Variants of a minibinder against a Pseudoalteromonas orphan protein

The target is an orphan protein from Pseudoalteromonas.

Target sequence: MPLITDQQPAEQIKKLLCELETLVNNNDADAAALQLEALNTCLKSWCESAEQPSSDELTATLAHINTILTQANSHKDDSFKALLKHKKSDKAISAYKST

Starting binder: NLMVIKLIKIIFIFFYIAVNLILNKPASKKKIKKVVKAMKDNLKSDTKDLADELEEILGEESIETIMKKLKKFKKKLEKEIKKVEKEIKYLQ

In silico complex, binder last:
């Protein structure tokens, strides 16, 4: 579903990013992946619209994405350390190392 | 562990979105390299192919070459996302 509505696109993107940040911090990877698809669709539509994002809006969006990215990477590292501590699986360890 | 692999997918999709934003509305060279450095700093372990491409971009002086290499990086990232998606299906 396109998320471009009568609302300002920048506000819609910020809402999606805030929701995504919550999902990432709750380790809800499946919901986060769905929200990322919605975010990607919305950003693509915004960039293709007549009211394109300004340089400042793109900079702010990228900064927020980077913040969430750092949080997701931290949770990934924590999950890997927990896996090594409690139980190891050759497949799970192999998949992590092959990234 | 399936959670780790799903988080890796999320990280790659973040990279994909960031690259698409840059390609759709280019910022200054300085701003582009800041984003590229942030992506490289968030790559770990055996992602050498992706890290090498980001390092090449950080060393470029031409905005045109940077954008061309970002398009190449985007294609490689699409391949990496597909590989992760196949691994998730295998483990589910």
């Amino acid at each position: 579903m396109p998320l471009i509505t009568d609302q300002q696109p920048a506000e819609q993107i910020k809402k999606l990013l805030c929701e995504l940040e919550t999902l990432v911090n709750n380790n809800d990877a499946d919901a986060a992946a769905l929200q990322l698809e919605a975010l990607n669709t919305c950003l693509k539509s915004w960039c293709e619209s007549a009211e394109q994002p300004s340089s400042d809006e793109l900079t702010a969006t990228l900064a927020h994405i980077n913040t969430i990215l750092t949080q997701a990477n931290s949770h990934k590292d924590d999950s890997f350390k927990a896996l090594l501590k409690h139980k190891k699986s050759d497949k799970a360890i192999s998949a992590y190392k092959s990234t | 562990n399936l959670m780790v692999i799903k988080l890796i997918k999320i990280i790659f999709i973040f990279f994909y979105i960031a690259v698409n934003l840059i390609l759709n509305k280019p910022a200054s060279k300085k701003k582009i390299k800041k984003v590229v450095k942030a992506m490289k700093d968030n790559l770990k372990s055996d992602t050498k192919d992706l890290a090498d491409e980001l390092e090449e971009i950080l060393g470029e002086e031409s905005i045109e070459t940077i954008m061309k290499k970002l398009k190449k990086f985007k294609k490689k990232l699409e391949k990496e996302i597909k590989k992760v998606e196949k691994e998730i299906k295998y483990l589910q």

All structures and binding outcomes here are computed predictions, not measurements.

The first step, F14Y, alters a residue of the binder's first helix that lies against target L20, L36, I65, I68 and L69. With this mutation, predicted binding falls sharply. No reliable complex emerges, probably because the added hydroxyl is costly to bury among aliphatic side chains. The starting binder remains the template, the best design so far.

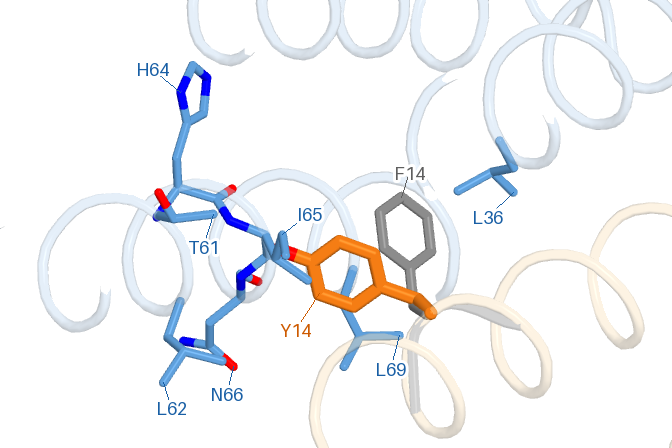
F14Y overlaid on the earlier pose, with the old side chain gray, the new one orange and target residues, including L36, I65 and L69, blue. Dashes in these pictures mark polar contacts in a single prediction; a bond that most other predictions lack is treated as absent in the text.

Next is K25S, at a binder loop lysine that touches target L58 and hydrogen-bonds to the backbone of target P53. The variant is predicted to bind far more loosely than the template. Its placement is uncertain; serine may be too short to keep a hydrogen bond useful in this background.

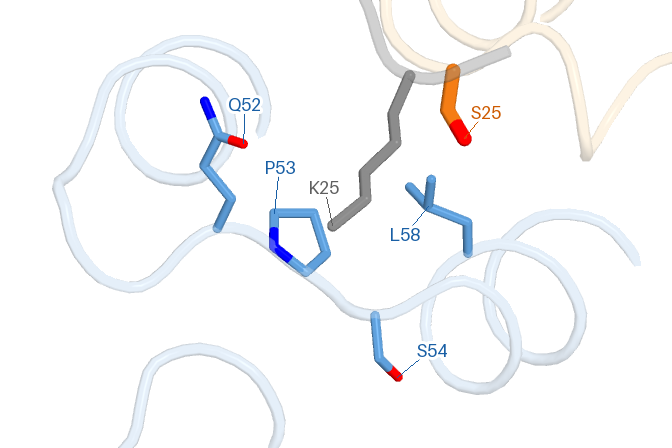
K25S overlaid on the earlier pose, near target P53 and L58.

F15V shrinks a first-helix side chain resting on target L69. The predicted effect is a much tighter hold, and the variant becomes the template. Valine still meets L69, while binder V4 gains target K76 and binder I10 gains target A32 and A33. The smaller residue may let the helix settle better, although binder K44 loses its salt bridge to target D77.

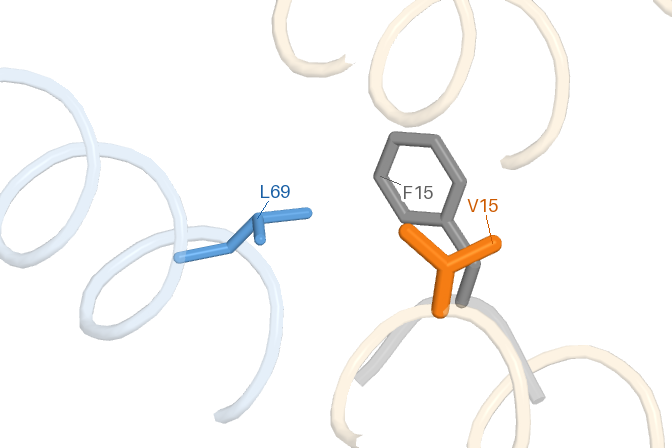
F15V beside target L69.

K31L replaces a second-helix lysine hydrogen-bonded to target S55. The mutation severely compromises predicted affinity. No dependable binding mode is found, and the lost hydrogen bond may go uncompensated here.

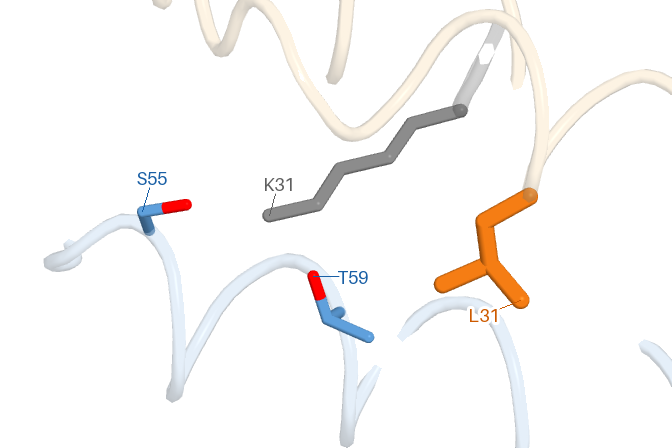
K31L overlaid on the earlier pose, near target S55 and T59.

Binder I13, in the first helix, contacts target L36. If I13T is applied, binding is expected to drop steeply. The model cannot place this variant with confidence, perhaps because small, polar threonine covers the leucine poorly.

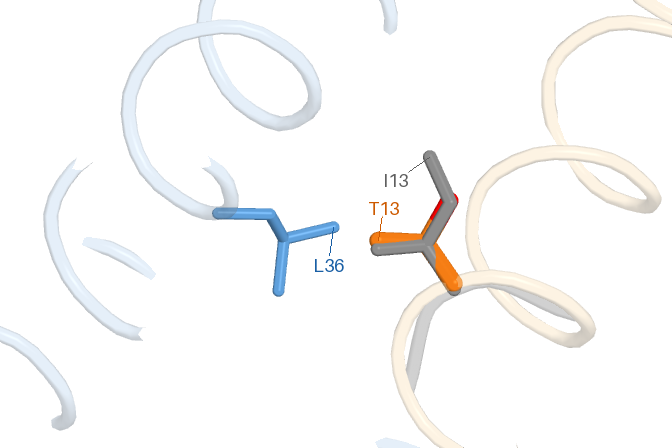
I13T overlaid on the earlier pose, beside target L36.

The next step evaluates V35M, at a second-helix contact with target L62. The result is a tighter predicted binder and the new template. Methionine keeps L62 and also reaches target N66, which plausibly explains the gain in this background.

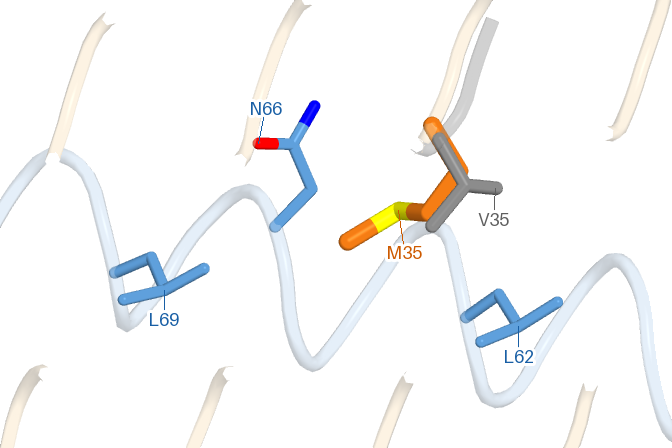
V35M with target L62, N66 and L69.

I13T is tried on this template too, where the isoleucine still touches target L36. The modelled hold is much looser. Again no convincing complex forms, supporting a need for nonpolar bulk here.

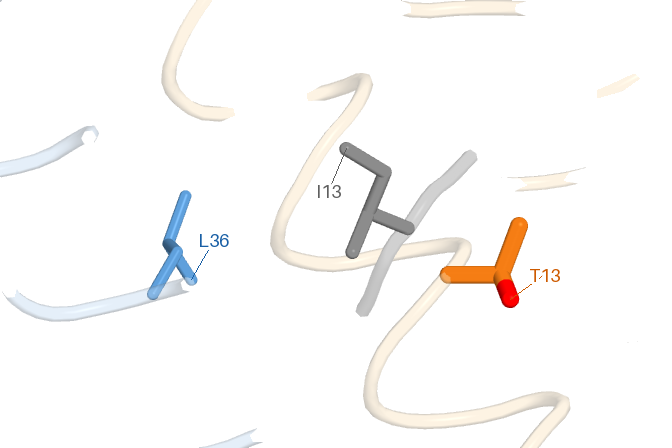
I13T beside target L36.

N1W/Y16D/L21F changes two binder residues that graze the target, N1 at L83 and Y16 at N40, along with binder L21, which sits against target L43 and L62. Together the mutations greatly reduce predicted affinity. The binding mode is unresolved; new charge or crowding could be responsible, but no single mutation can be blamed.

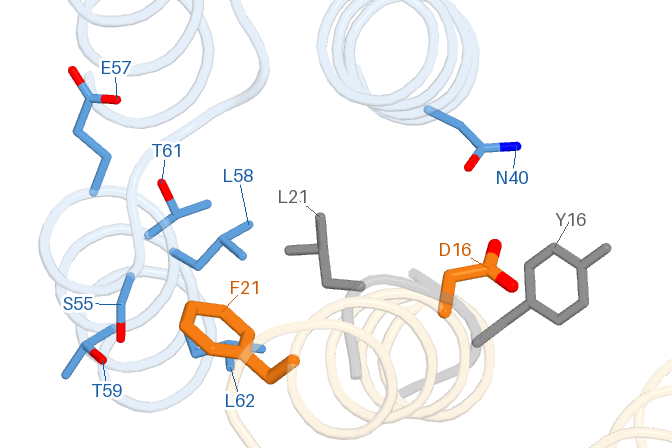
L21F and Y16D overlaid on the earlier pose, near target N40, L58 and L62.

Binder L7 contacts target H75 and K76, binder F14 occupies the aliphatic patch, and binder N42 touches target L69. If L7I/F14L/N42E is applied, computed binding declines sharply. Without a trustworthy structure, the effects of altered branching, size and charge cannot be separated.

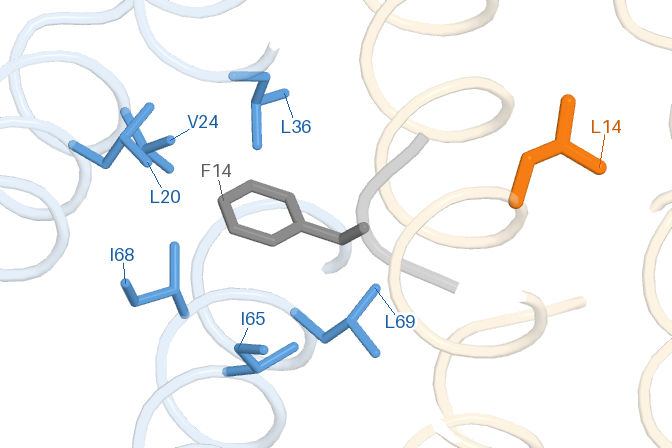
F14L, from L7I/F14L/N42E, overlaid on the earlier pose near target L20, L36 and I68.

F14L is then evaluated alone, at the residue facing target L20, L36, I65, I68 and L69. The variant is predicted to bind more tightly and becomes the template. Leucine keeps all these partners except L20, and binder I10 loses target A29, so the contacts do not explain the gain. The preceding loss probably involves L7I, N42E or the combination.

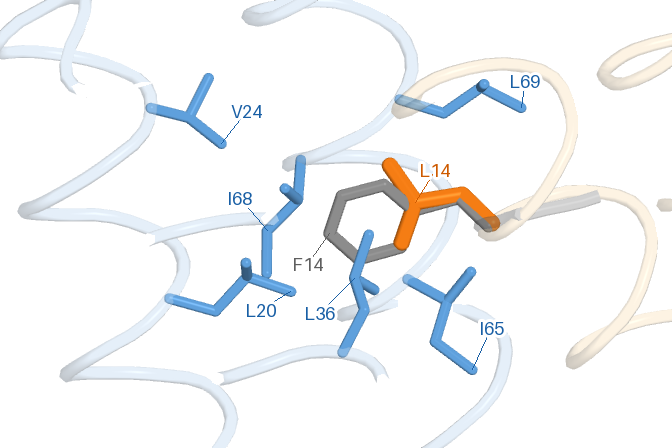
F14L among target L20, L36, I65, I68 and L69.

K31L returns, with the lysine now only brushing target S55 and T59. The predicted effect is a far looser hold. No reliable complex results, and such marginal contacts offer little explanation.

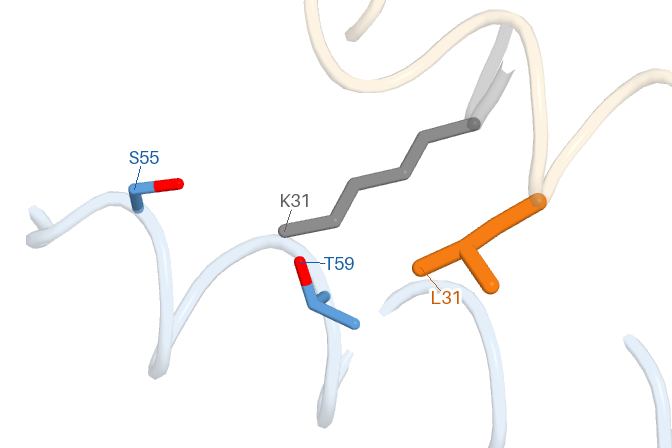
K31L overlaid on the earlier pose, beside target S55 and T59.

A18W enlarges a first-helix alanine that scarcely reaches target L62 and I65. The mutation leaves predicted affinity about the same and is not kept. Tryptophan rests on L62, and other shifts appear to cancel: binder K31 and N42 gain hydrogen bonds, while binder S45 loses one and binder V4 and M35 each lose a contact.

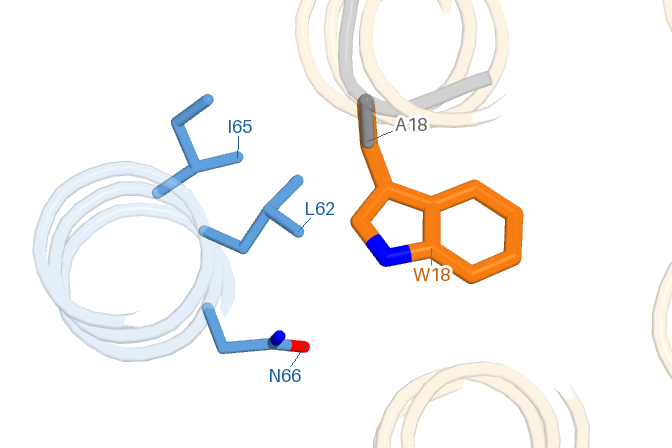
A18W with target L62, I65 and N66.

Binder L7 lies against target H75 and K76, binder I13 against target L36, and binder L14 against target L36, I65, I68 and L69. If L7K/I13M/L14K is applied, predicted binding falls steeply. The binder has no clear placement. Burying a charge at position 14 is a plausible cause, though not an isolated one.

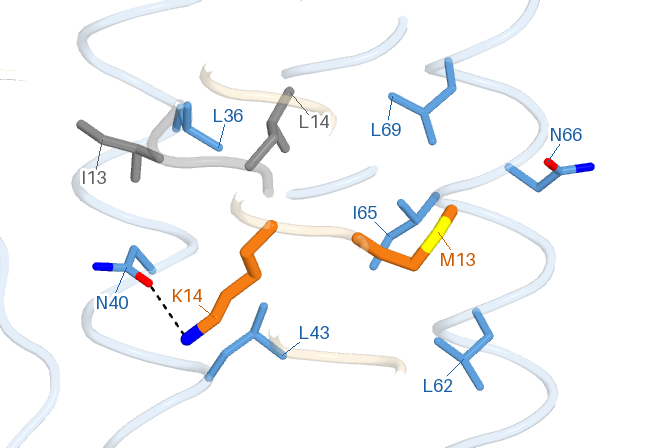
L14K and I13M near target L36, I65 and L69.

Next comes L7R/I8L/M35Y, where binder L7 and I8 share target K76, L7 also meets target H75, and binder M35 spans target L62 and N66. The variant is a far looser binder by prediction. Its position is uncertain; arginine may repel K76 or tyrosine may crowd its neighbors.

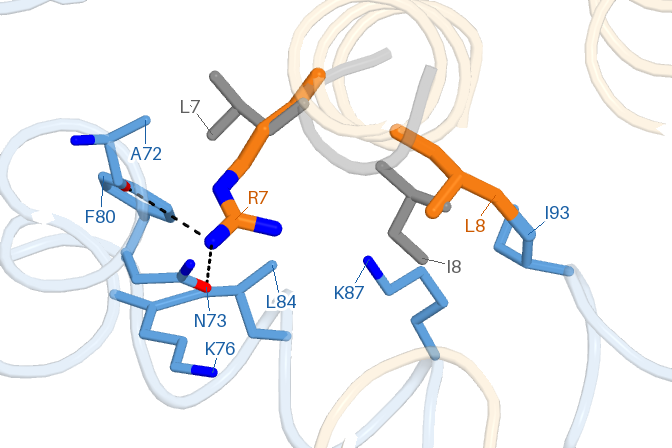
L7R and I8L near target A72, K76 and F80.

K25S/K31L/M35V replaces the binder lysine at target P53 and L58, the lysine near target S55 and T59, and the methionine on target L62 and N66. The predicted hold is tighter, and this variant becomes the template. Binder S25 keeps only L58 and V35 only L62, but L31 now lies against target L58, T59 and L62. Binder I17, A38 and N42 gain target L36, N66 and N73, respectively. Since K25S and K31L each fare badly alone on earlier templates, the mutations seem to cooperate, perhaps because releasing the loop lets leucine reach the nonpolar surface.

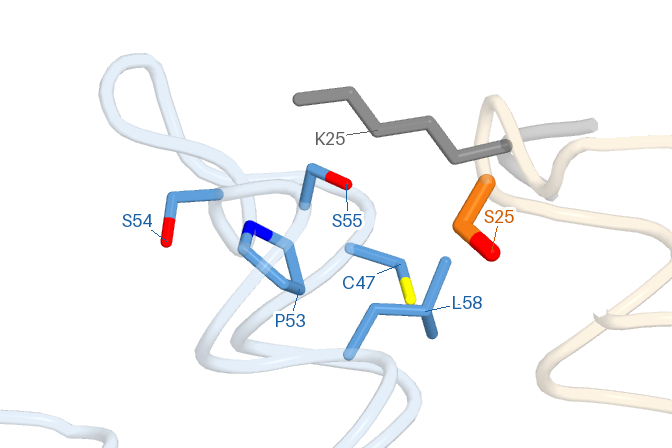
K25S, from K25S/K31L/M35V, near target P53, S55 and L58.

I11W/I17L/A18Y alters binder I11, on target L69, A72, N73 and K76; binder I17, on target L36 and N40; and binder A18, near target L62 and I65. The mutations strongly compromise predicted affinity. Binder Y18 adds packing and hydrogen bonds at target L62 and N66, and binder L17 shifts toward target L39, L43 and I65. However, binder W11 loses target A72 and N73, and binder V4 loses target K76 and F80. The added bulk may pry that end of the helix away.

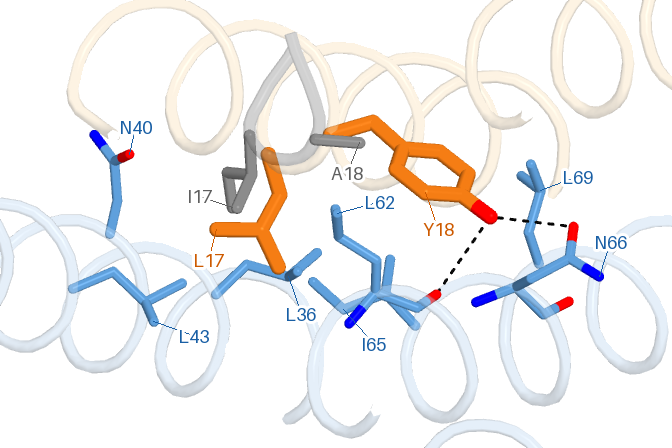
I17L and A18Y with target N40, L43, L62 and N66.

Binder A38, in the second helix, touches target N66. If A38G is applied, predicted binding stays roughly flat, and the template stands. Glycine only skims target N66 and L69, suggesting that the methyl group contributes little.

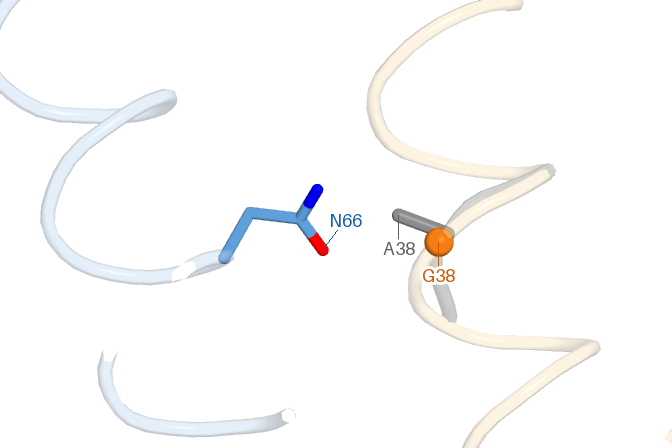
A38G beside target N66.

M39W is evaluated at a second-helix residue in marginal contact with target L69. The variant is predicted to bind about as tightly as the template and is not kept. Tryptophan hydrogen-bonds to target N66 and binder L14 gains target I65, but binder A38 loses N66, possibly offsetting both.

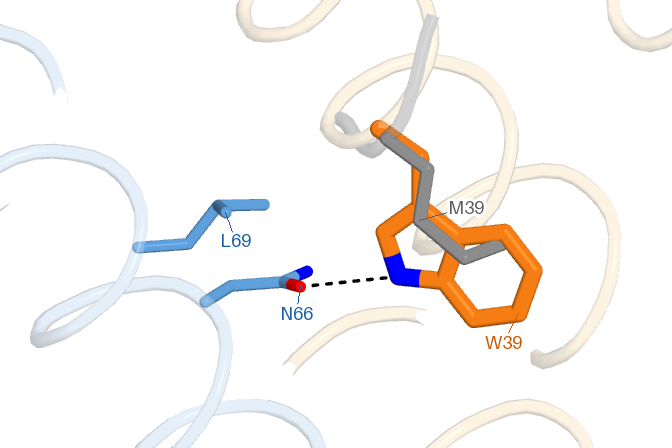
M39W with target N66 and L69.

The best design overall carries F14L/F15V/K25S/K31L, with position 35 back at valine. Its interface is confidently modelled, and its predicted binding is far stronger than that of the start.

Final binder: NLMVIKLIKIIFILVYIAVNLILNSPASKKLIKKVVKAMKDNLKSDTKDLADELEEILGEESIETIMKKLKKFKKKLEKEIKKVEKEIKYLQ

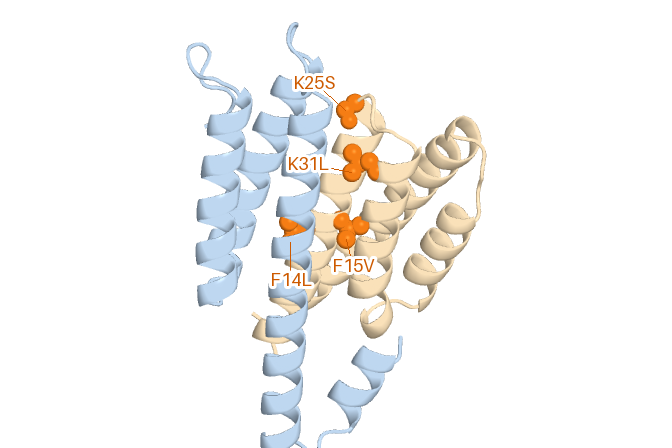
The final complex, with the target pale blue, the binder pale orange and side chains that differ from the start as orange spheres.

The predictions favor a largely aliphatic face on the binder's first helix. Binder I10, I11, I13, L14, V15 and I17 cover the surface around target L36 and L69, with leucine preferred to phenylalanine at 14 and valine strongly preferred at 15. Binder V4, L7 and I8 gather around target K76, and binder L21, L31 and V35 around target L62. Binder K6 and D46 add salt bridges to target D30 and K76, and binder N42 hydrogen-bonds to target T70 and N73, although none is tested alone.

The predictions disfavor tyrosine at binder position 14, threonine at 13, and K25S or K31L singly; those two help only together, in a variant that also restores V35. Tryptophan at 18 or 39 brings no clear benefit, and every combination that adds charged or aromatic residues to the interface fares much worse. Compact nonpolar side chains that fit together appear to suit this target better than added bulk.